Editing an antibody Fv against a plant leucine-rich repeat domain

The residue to get to know first is a glutamate in a target loop, which the starting antibody approaches with several heavy-chain side chains at once. The target is a leucine-rich repeat domain from Pentapetalae, possibly part of a larger protein. All structures and binding outcomes here are predictions from modeled interfaces, with nothing measured.

Target: MLKLRWTNLSGLVPLFLSQLTNLNFLDLSFNNLTGSITLELAKLTKLGALHLDRNKLIGTIPESFGAFIENDPDLYLSHNRLTGDIPKSLGYIKFTVIDFSRNQLTGDFSMFFWDK

Starting Fv: VH: QVQLQQSDAELVKPGASVKISCKASGYTSKRNPIHWAKQKPEQGLEWIGYIDLNDGETKYNEKFKGKATLTADKSSSTAYMQLNSLTSEDSAVYFCKRYYEQHWGQGTTLTVSS VL: DIQMTQSPASLSVSVGETVTITCRASENVDKLVAWYQQKQGKSPQLLVYATVLLADGVPSRFSGSGSGTQYSLKINSLQSEDFGSYYCQHTLRYPYTFGGGTRLEIK

Co-folded model of the target and the binder:
């Protein structure tokens, strides 16, 4: 478990976090993180929850997040500047909680209601 | 340390049933699926299905429905695969794995011989 | 079902060469492709997942690439311990089918 919320983090999501492959919880919410979500965060395949909400993240949700098919993490990406379509691969994951609100995302959200 | 330990090799007659075990140890996430694969000699791998050790949810490759039955014992963290009505086509090595773990179970060799 | 067509079926190469193995999916698999190495008499081991992510402890001479229906595993500067069989697998939706395999042999 690693919580770094409200710590005035700025710049990119730290790449070294992707090396902590035994993490079950990661919270970087309420910071000033910028740039794109690094695709290497998908290496954290034991996560039960990922909080990146309330930052200044841009770009798309990485297609590599489809690798969360075995851990089904709660995924909080709200209140960022994310754009583009939500990757179709996420529609095959049995999410309990996803929150993409308050971004500029597009795409077909019906995929999260398919019978998996 | 070994995270998935499978039961020993089996030699059985056609028409019998067999139950292969896969004992899981070490850290698990809130979901805990154990996948199974079949590999015949000098042939490729086939995905059989999975069982989630936490809630017993199963999914099967349609090809193996009726042949394989996946069960689990939560208290011992053990997944089981029962293979029914065995024929020589069922002779193979059977592996269990956690998805995205580097190391699979060591494999269980099944030989179906008259 | 999604089919994975792997090529070549076998390769004879020397230590130090660069090798590329390919898999073609019958439909877009959204970069959810894994690669495994299996040495003779052993269980397969994960090398790469989500097309590009290296499993822990896998040397950087291994790399994956691809998108849509076309995927590759590349081994730069082949080492003697790299000989064996390689398999791709898609993990988009059930069933998670494997490619037919590639046997990598010493020339």
């Amino acid at each position: 478990m690693l919580k770094l919320r409200w710590t005035n983090l700025s710049g990119l999501v730290p790449l070294f976090l992707s090396q902590l492959t035994n993490l079950n919880f990661l919270d970087l919410s309420f910071n000033n993180l910028t740039g794109s979500i690094t695709l290497e965060l998908a290496k954290l395949t034991k996560l039960g929850a990922l909080h990146l909400d309330r930052n200044k993240l841009i770009g798309t949700i990485p297609e590599s997040f489809g690798a969360f098919i075995e851990n089904d993490p709660d995924l909080y990406l709200s209140h960022n500047r994310l754009t583009g379509d939500i990757p179709k691969s996420l529609g095959y994951i049995k999410f309990t909680v996803i929150d993409f609100s308050r971004n500029q995302l597009t795409g077909d959200f019906s995929m999260f209601f398919w019978d998996k | 340390q070994v995270q998935l330990q499978q039961s020993d090799a089996e030699l059985v007659k056609p028409g019998a049933s067999v139950k292969i075990s896969c004992k899981a140890s070490g850290y698990t996430s809130k979901r805990n699926p154990i996948h199974w694969a079949k590999q015949k000699p000098e042939q490729g791998l086939e995905w059989i299905g999975y069982i989630d050790l936490n809630d017993g949810e199963t999914k099967y490759n349609e090809k193996f429905k009726g042949k394989a039955t996946l069960t689990a014992d939560k208290s011992s963290s053990t997944a089981y695969m029962q293979l029914n009505s065995l024929t020589s086509e069922d002779s193979a090595v059977y592996f269990c794995k956690r998805y995205y773990e580097q190391h699979w179970g060591q494999g269980t060799t099944l030989t179906v011989s008259s | 079902d999604i089919q994975m067509t792997q090529s070549p079926a076998s390769l004879s190469v020397s230590v130090g060469e660069t090798v590329t193995i390919t898999c073609r999916a019958s439909e877009n698999v959204d970069k959810l492709v894994a690669w495994y190495q299996q040495k003779q008499g052993k269980s397969p081991q994960l090398l790469v997942y989500a097309t590009v992510l290296l499993a822990d402890g896998v040397p950087s001479r291994f790399s994956g690439s691809g998108s849509g229906t076309q995927y590759s595993l590349k081994i730069n500067s082949l080492q003697s311990e790299d000989f064996g069989s390689y398999y791709c697998q898609h993990t988009l939706r059930y069933p998670y089918t494997f490619g037919g395999g590639t046997r990598l042999e010493i020339k």

HC and LC mark the antibody's heavy and light chains, numbered sequentially along each chain. The glutamate is target E70. Each design adds its edits to the running best, initially the starting Fv.

1. With HC Y100N and LC L32I, the binder should bind about as avidly as the running best. In CDR-H3, asparagine keeps the tyrosine's hydrogen bond to the backbone of target A67 but gives up the ring's packing against target T45 and A67. In CDR-L1, isoleucine covers target G66 and S89 just as its isomer leucine does. Neither edit is kept.

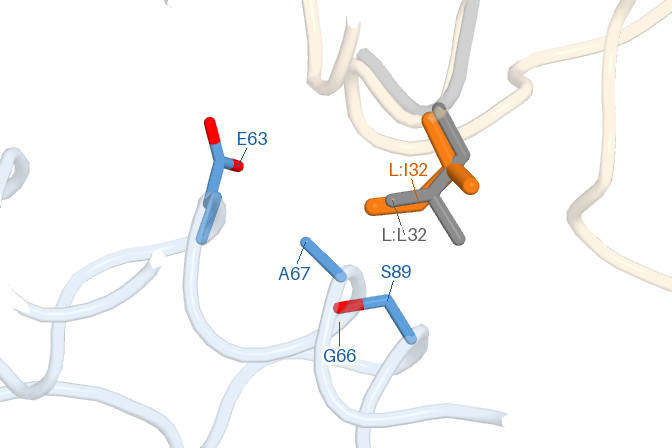
LC L32I near target G66 and S89, with the old side chain gray, the new one orange and target residues blue. Throughout, dashed lines are the polar contacts of just the one model drawn; a bond that most other predictions lack is treated as absent in the text.

2. I'd call HC P33Y with HC Y99L a predicted winner for binding. Both positions, in CDR-H1 and CDR-H3, lie against target E70 before and after. HC 99 loses a backbone hydrogen bond to it, while LC R93 gains a hydrogen bond to target Y92. Tyrosine and leucine may fit better around the glutamate's hydrocarbon stem, though I can't split the credit. This becomes the running best.

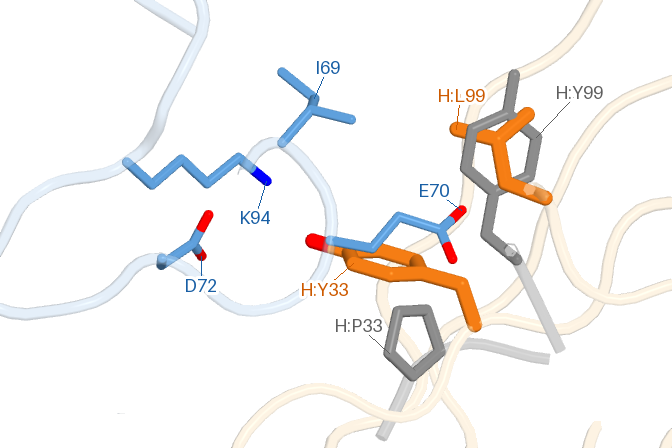
HC P33Y and HC Y99L around target E70.

3. According to the prediction, HC E57Y plus HC Y100W makes the binder no better or worse at holding the target. The CDR-H2 edit trades a salt bridge with target K94 for a glancing contact. Tryptophan adds contact with target T45 and a backbone hydrogen bond at target A67, where the tyrosine now only rests. Gain and loss may cancel, and the running best stands.

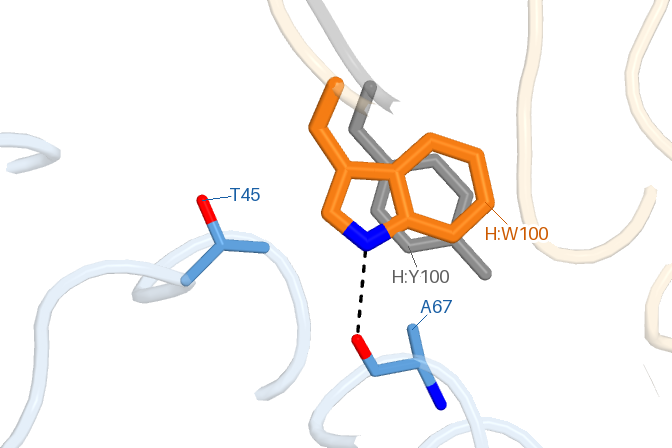
HC Y100W beside target T45 and A67.

4. The binder with HC Y33I and LC Y49R should bind less avidly than the running best. Isoleucine still meets target E70, but without a broad ring. Arginine, in the framework, stays against target K43 and adds a hydrogen bond to its backbone. It also puts a positive charge beside a lysine, so either edit could be the cost. Both are dropped.

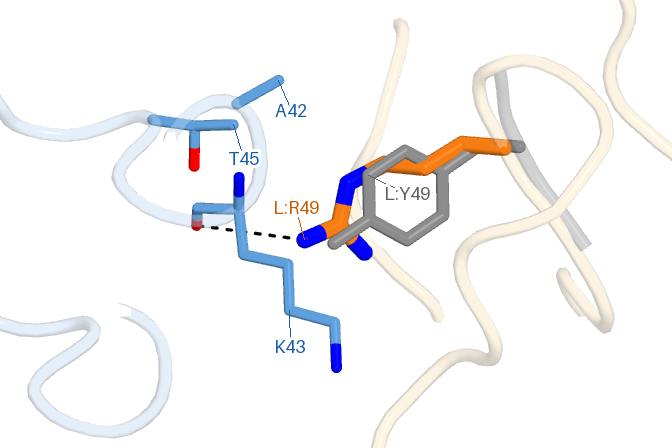
LC Y49R next to target K43.

5. I'd expect HC K30Y with LC L92Y to be a loser for binding. The CDR-H1 lysine hydrogen-bonds to the backbone of target D72, whereas tyrosine only brushes target N71. In CDR-L3, the new ring meets target S89 and Y92 as leucine does. The lost bond is a plausible cause, although LC Y49 also leaves target K43 and LC R93 loses its bond to target Y92.

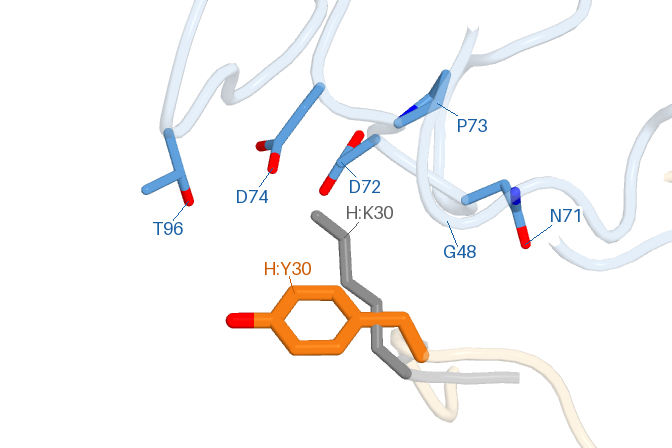
HC K30Y near target N71 and D72.

6. By the prediction, HC Y33G plus LC L53Y leaves the binder worse at holding the target. The CDR-L2 tyrosine keeps leucine's contacts with target E40, A42 and K43, on a helix, and adds a hydrogen bond to the backbone of target L39. Glycine, however, has no side chain to offer target E70, and HC H35 loses its hold there too. CDR-H1 finds new bonds to target N71, which apparently don't compensate.

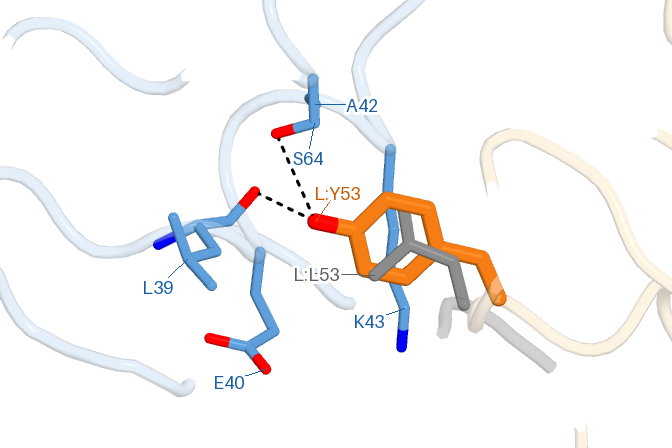
LC L53Y against target L39, E40, A42 and K43.

7. With HC Y100F and LC L53V, binding should be less avid than with the running best. Phenylalanine lacks the hydroxyl but still covers target A67 and also reaches T45. Valine, shorter than leucine, keeps only target K43 and lets go of E40 and A42. I suspect that lost coverage, though LC D30 also loses hydrogen bonds to the backbone of target K88 and S89.

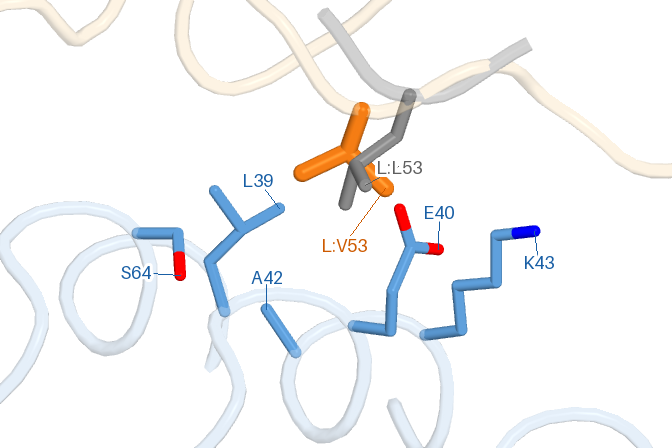
LC L53V near target E40, A42 and K43.

8. I'd call HC Y50F with LC L53Q a predicted loser. The CDR-H2 tyrosine only grazes target K94, and phenylalanine makes no lasting contact. Glutamine hydrogen-bonds to the backbone of target L39 and stays against K43, but gives up E40 and A42. A polar bond may be a poor trade for leucine's nonpolar fit on this helix.

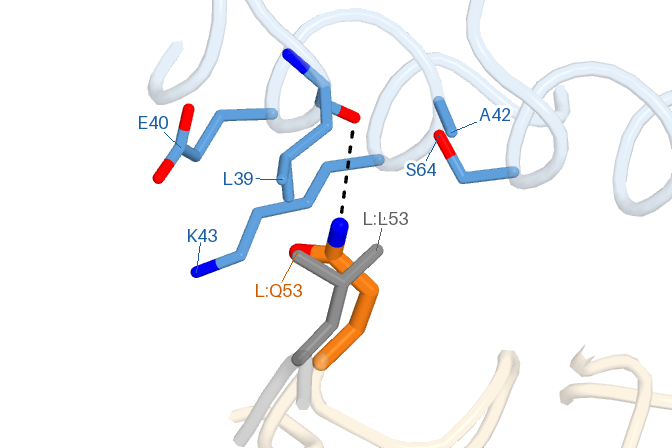
LC L53Q near target L39 and K43.

9. According to the prediction, HC Y27D plus LC L32H makes the binder far worse at holding the target. On paper both look attractive: aspartate in CDR-H1 turns packing against target K46 into a salt bridge, and histidine keeps leucine's contacts while hydrogen-bonding to target S89. But LC D30 loses its backbone bonds at target K88 and S89. Histidine may crowd that neighbor, and an exposed salt bridge may not repay the loss of a ring.

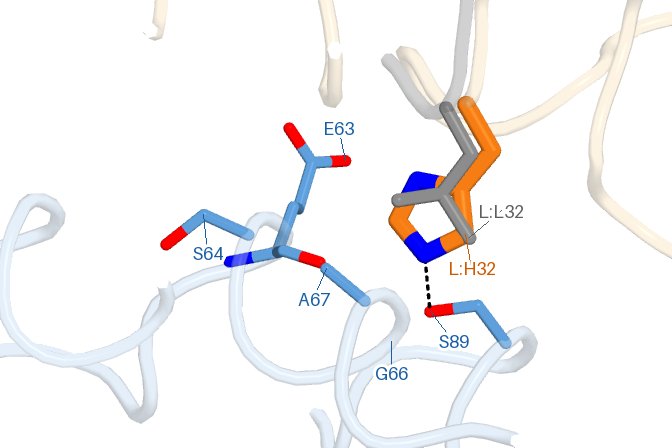
LC L32H beside target G66 and S89.

10. The binder with HC R31H and LC K31S should bind more avidly than the running best. In CDR-H1, histidine replaces a salt bridge to target D72 with a hydrogen bond, and drops arginine's contacts with target E70 and N71. In CDR-L1, serine makes a similar trade at target E63, which LC D30 now also lies against. Shorter side chains may cost less to immobilize and strip of water than long charged ones. The pair is carried forward.

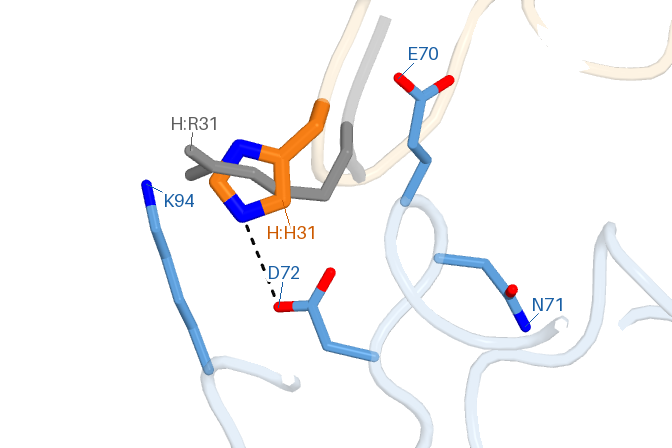
HC R31H near target E70, N71 and D72.

11. I'd expect LC N28D with LC R93W to be neutral for binding. The CDR-L1 aspartate keeps the backbone hydrogen bond to target K88 but brings negative charge near target E63, and LC E27 loses its salt bridge to target K88. In CDR-L3, tryptophan trades a hydrogen bond to target Y92 for broader packing across target I69 and Y92. These effects may offset each other, and neither edit is kept.

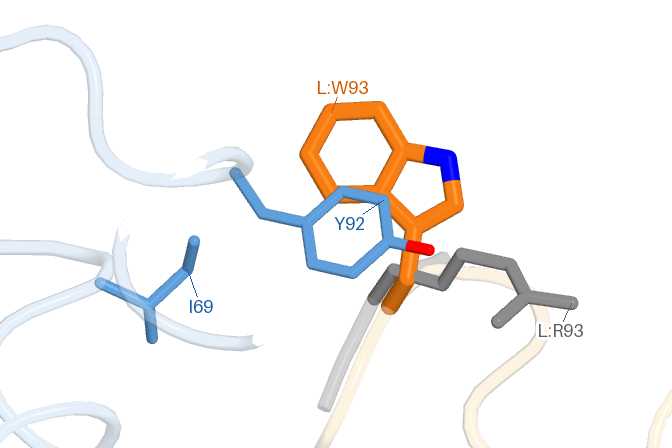
LC R93W by target I69 and Y92.

12. HC L99S plus HC Y100T is predicted to make the binder worse at holding the target. Serine stays against target E70 and adds a hydrogen bond, but HC H35 loses its own bond to that residue. Threonine leaves target A67 and only skims T45 and E70. Shrinking both CDR-H3 side chains probably removes too much surface, although a smaller residue at HC 100 is tolerated in design 1.

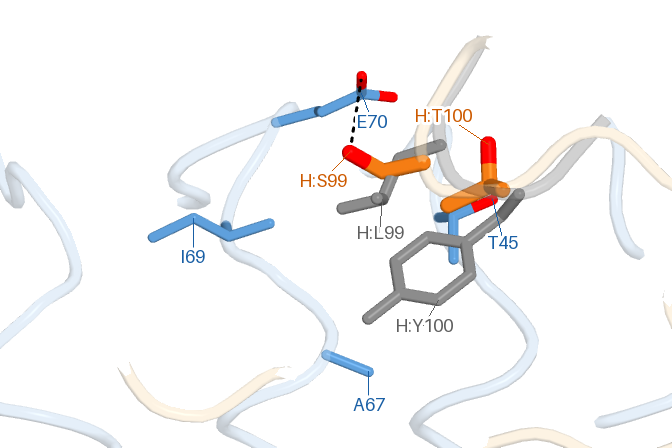
HC L99S and HC Y100T near target T45, A67 and E70.

13. With HC K30R and LC D56H, the binder should bind less avidly than the running best. Arginine keeps the bond to the backbone of target D72, adds another at target G48 and forms a salt bridge with target D74. The CDR-L2 histidine loses only a faint touch on target T21. These local changes don't explain the result, though farther away LC E27 and LC R93 lose their polar links to target K88 and Y92.

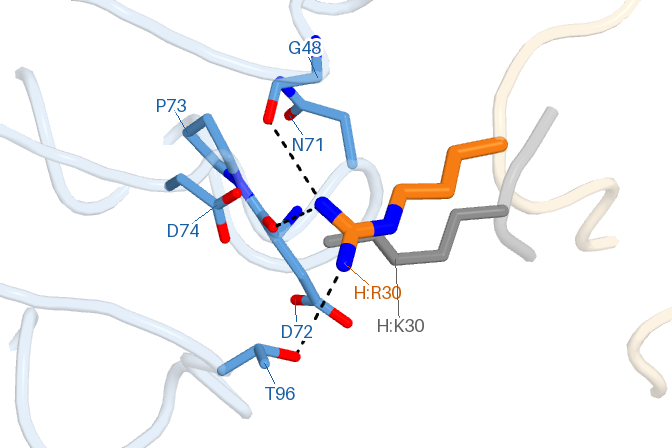
HC K30R near target G48, D72 and D74.

14. I'd call HC Y33G with LC L53N a predicted loser. Glycine again leaves target E70 uncovered, and again HC H35 loses its hydrogen bond there, suggesting that a side chain at HC 33 helps position the glutamate. HC K30 also loses its bond to target D72. Asparagine retains only target K43 from leucine's patch, so both edits remove packing.

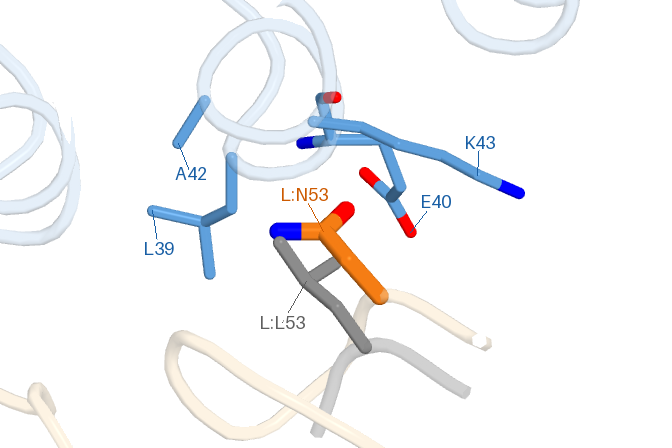
LC L53N near target E40, A42 and K43.

15. According to the prediction, HC Y100W plus LC L32Y makes the binder far worse at holding the target. Tryptophan bonds to the backbone of target A67 and lies against T45. Where leucine covers target G66 and A67, tyrosine reaches I69, S89 and Y92 and bonds to the backbone of G66 and S89. Yet LC E27 and LC N28 lose target K88, and HC E57 loses target K94. Since tryptophan is tolerated in design 3, I suspect the bulky tyrosine shifts the whole fit.

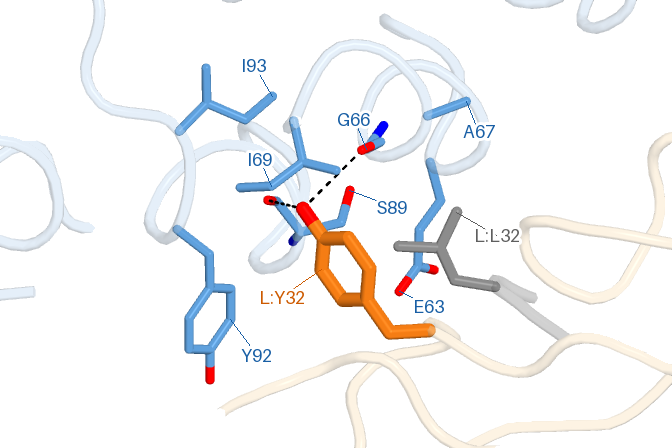
LC L32Y among target G66, I69, S89 and Y92.

16. The binder with HC Y100W and LC L53K should bind far less avidly than the running best. The model finds no reliable arrangement for this complex, so there are no new contacts to read. Lysine would replace a nonpolar contact with a positive charge beside target K43, but target E40 is close too, so repulsion is only a guess.

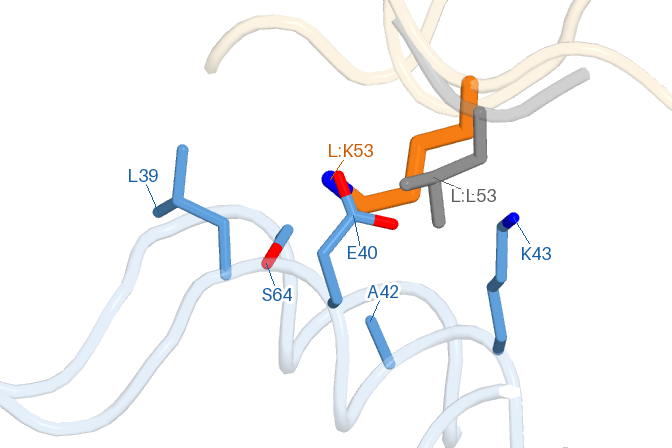
LC L53K with target E40, A42 and K43, in an uncertain placement.

17. I'd call LC L54S with LC Y96F a predicted winner. In CDR-L2, serine only grazes target K43, as leucine does. In CDR-L3, phenylalanine settles against target I69, which tyrosine hardly reaches, and losing the hydroxyl plausibly suits that nonpolar neighbor. HC Y50 and LC Y94 also gain hydrogen bonds to target K94 and E70, respectively. Both edits are kept.

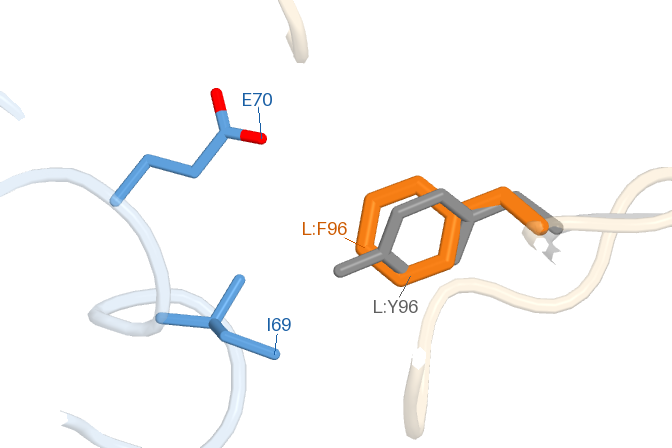
LC Y96F beside target I69 and E70.

Design 17 is the overall best, and is predicted to bind far better than the start. It carries HC R31H, P33Y and Y99L, and LC K31S, L54S and Y96F.

Final Fv: VH: QVQLQQSDAELVKPGASVKISCKASGYTSKHNYIHWAKQKPEQGLEWIGYIDLNDGETKYNEKFKGKATLTADKSSSTAYMQLNSLTSEDSAVYFCKRLYEQHWGQGTTLTVSS VL: DIQMTQSPASLSVSVGETVTITCRASENVDSLVAWYQQKQGKSPQLLVYATVLSADGVPSRFSGSGSGTQYSLKINSLQSEDFGSYYCQHTLRYPFTFGGGTRLEIK

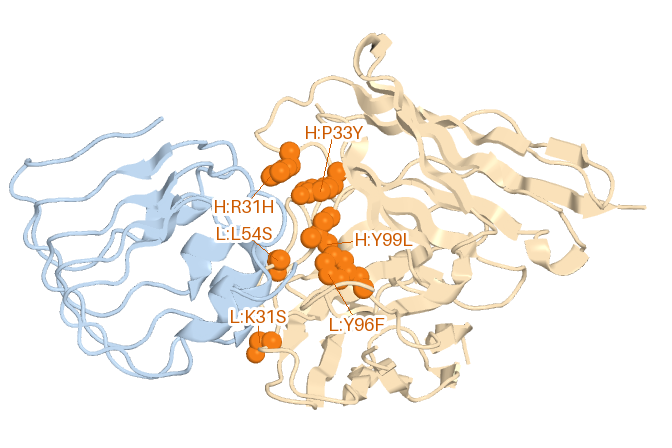
The final complex, with the target pale blue, the binder pale orange and side chains that differ from the start as orange spheres.

So what does this target want? Every design changes two positions, so preferences at single positions are inferences. The predictions favor enclosing target E70, with tyrosine at HC 33 and leucine at HC 99 for packing, and HC H35 and LC Y94 for hydrogen bonds. Next door, target I69 suits a nonpolar ring at LC 96. For target D72 and E63, they favor compact hydrogen-bonding residues, HC H31 and LC S31, over long cations.

They also favor leucine at LC 53 across target E40, A42 and K43, where every replacement appears in a design predicted to be weaker. At LC 32, a medium aliphatic side chain suits the surface at target G66. HC 100 is more forgiving. Around the edge, the favored design keeps HC Y27 on target K46, HC K30 bonded to target D72, HC Y50 and E57 on target K94, and LC E27, N28 and D30 along target K88 and S89.

The predictions argue against shrinking HC 33, putting a ring at LC 32, or putting a positive charge beside target K43. They also give little reason to chase a new hydrogen bond or salt bridge when it costs packing or unsettles the neighboring contacts.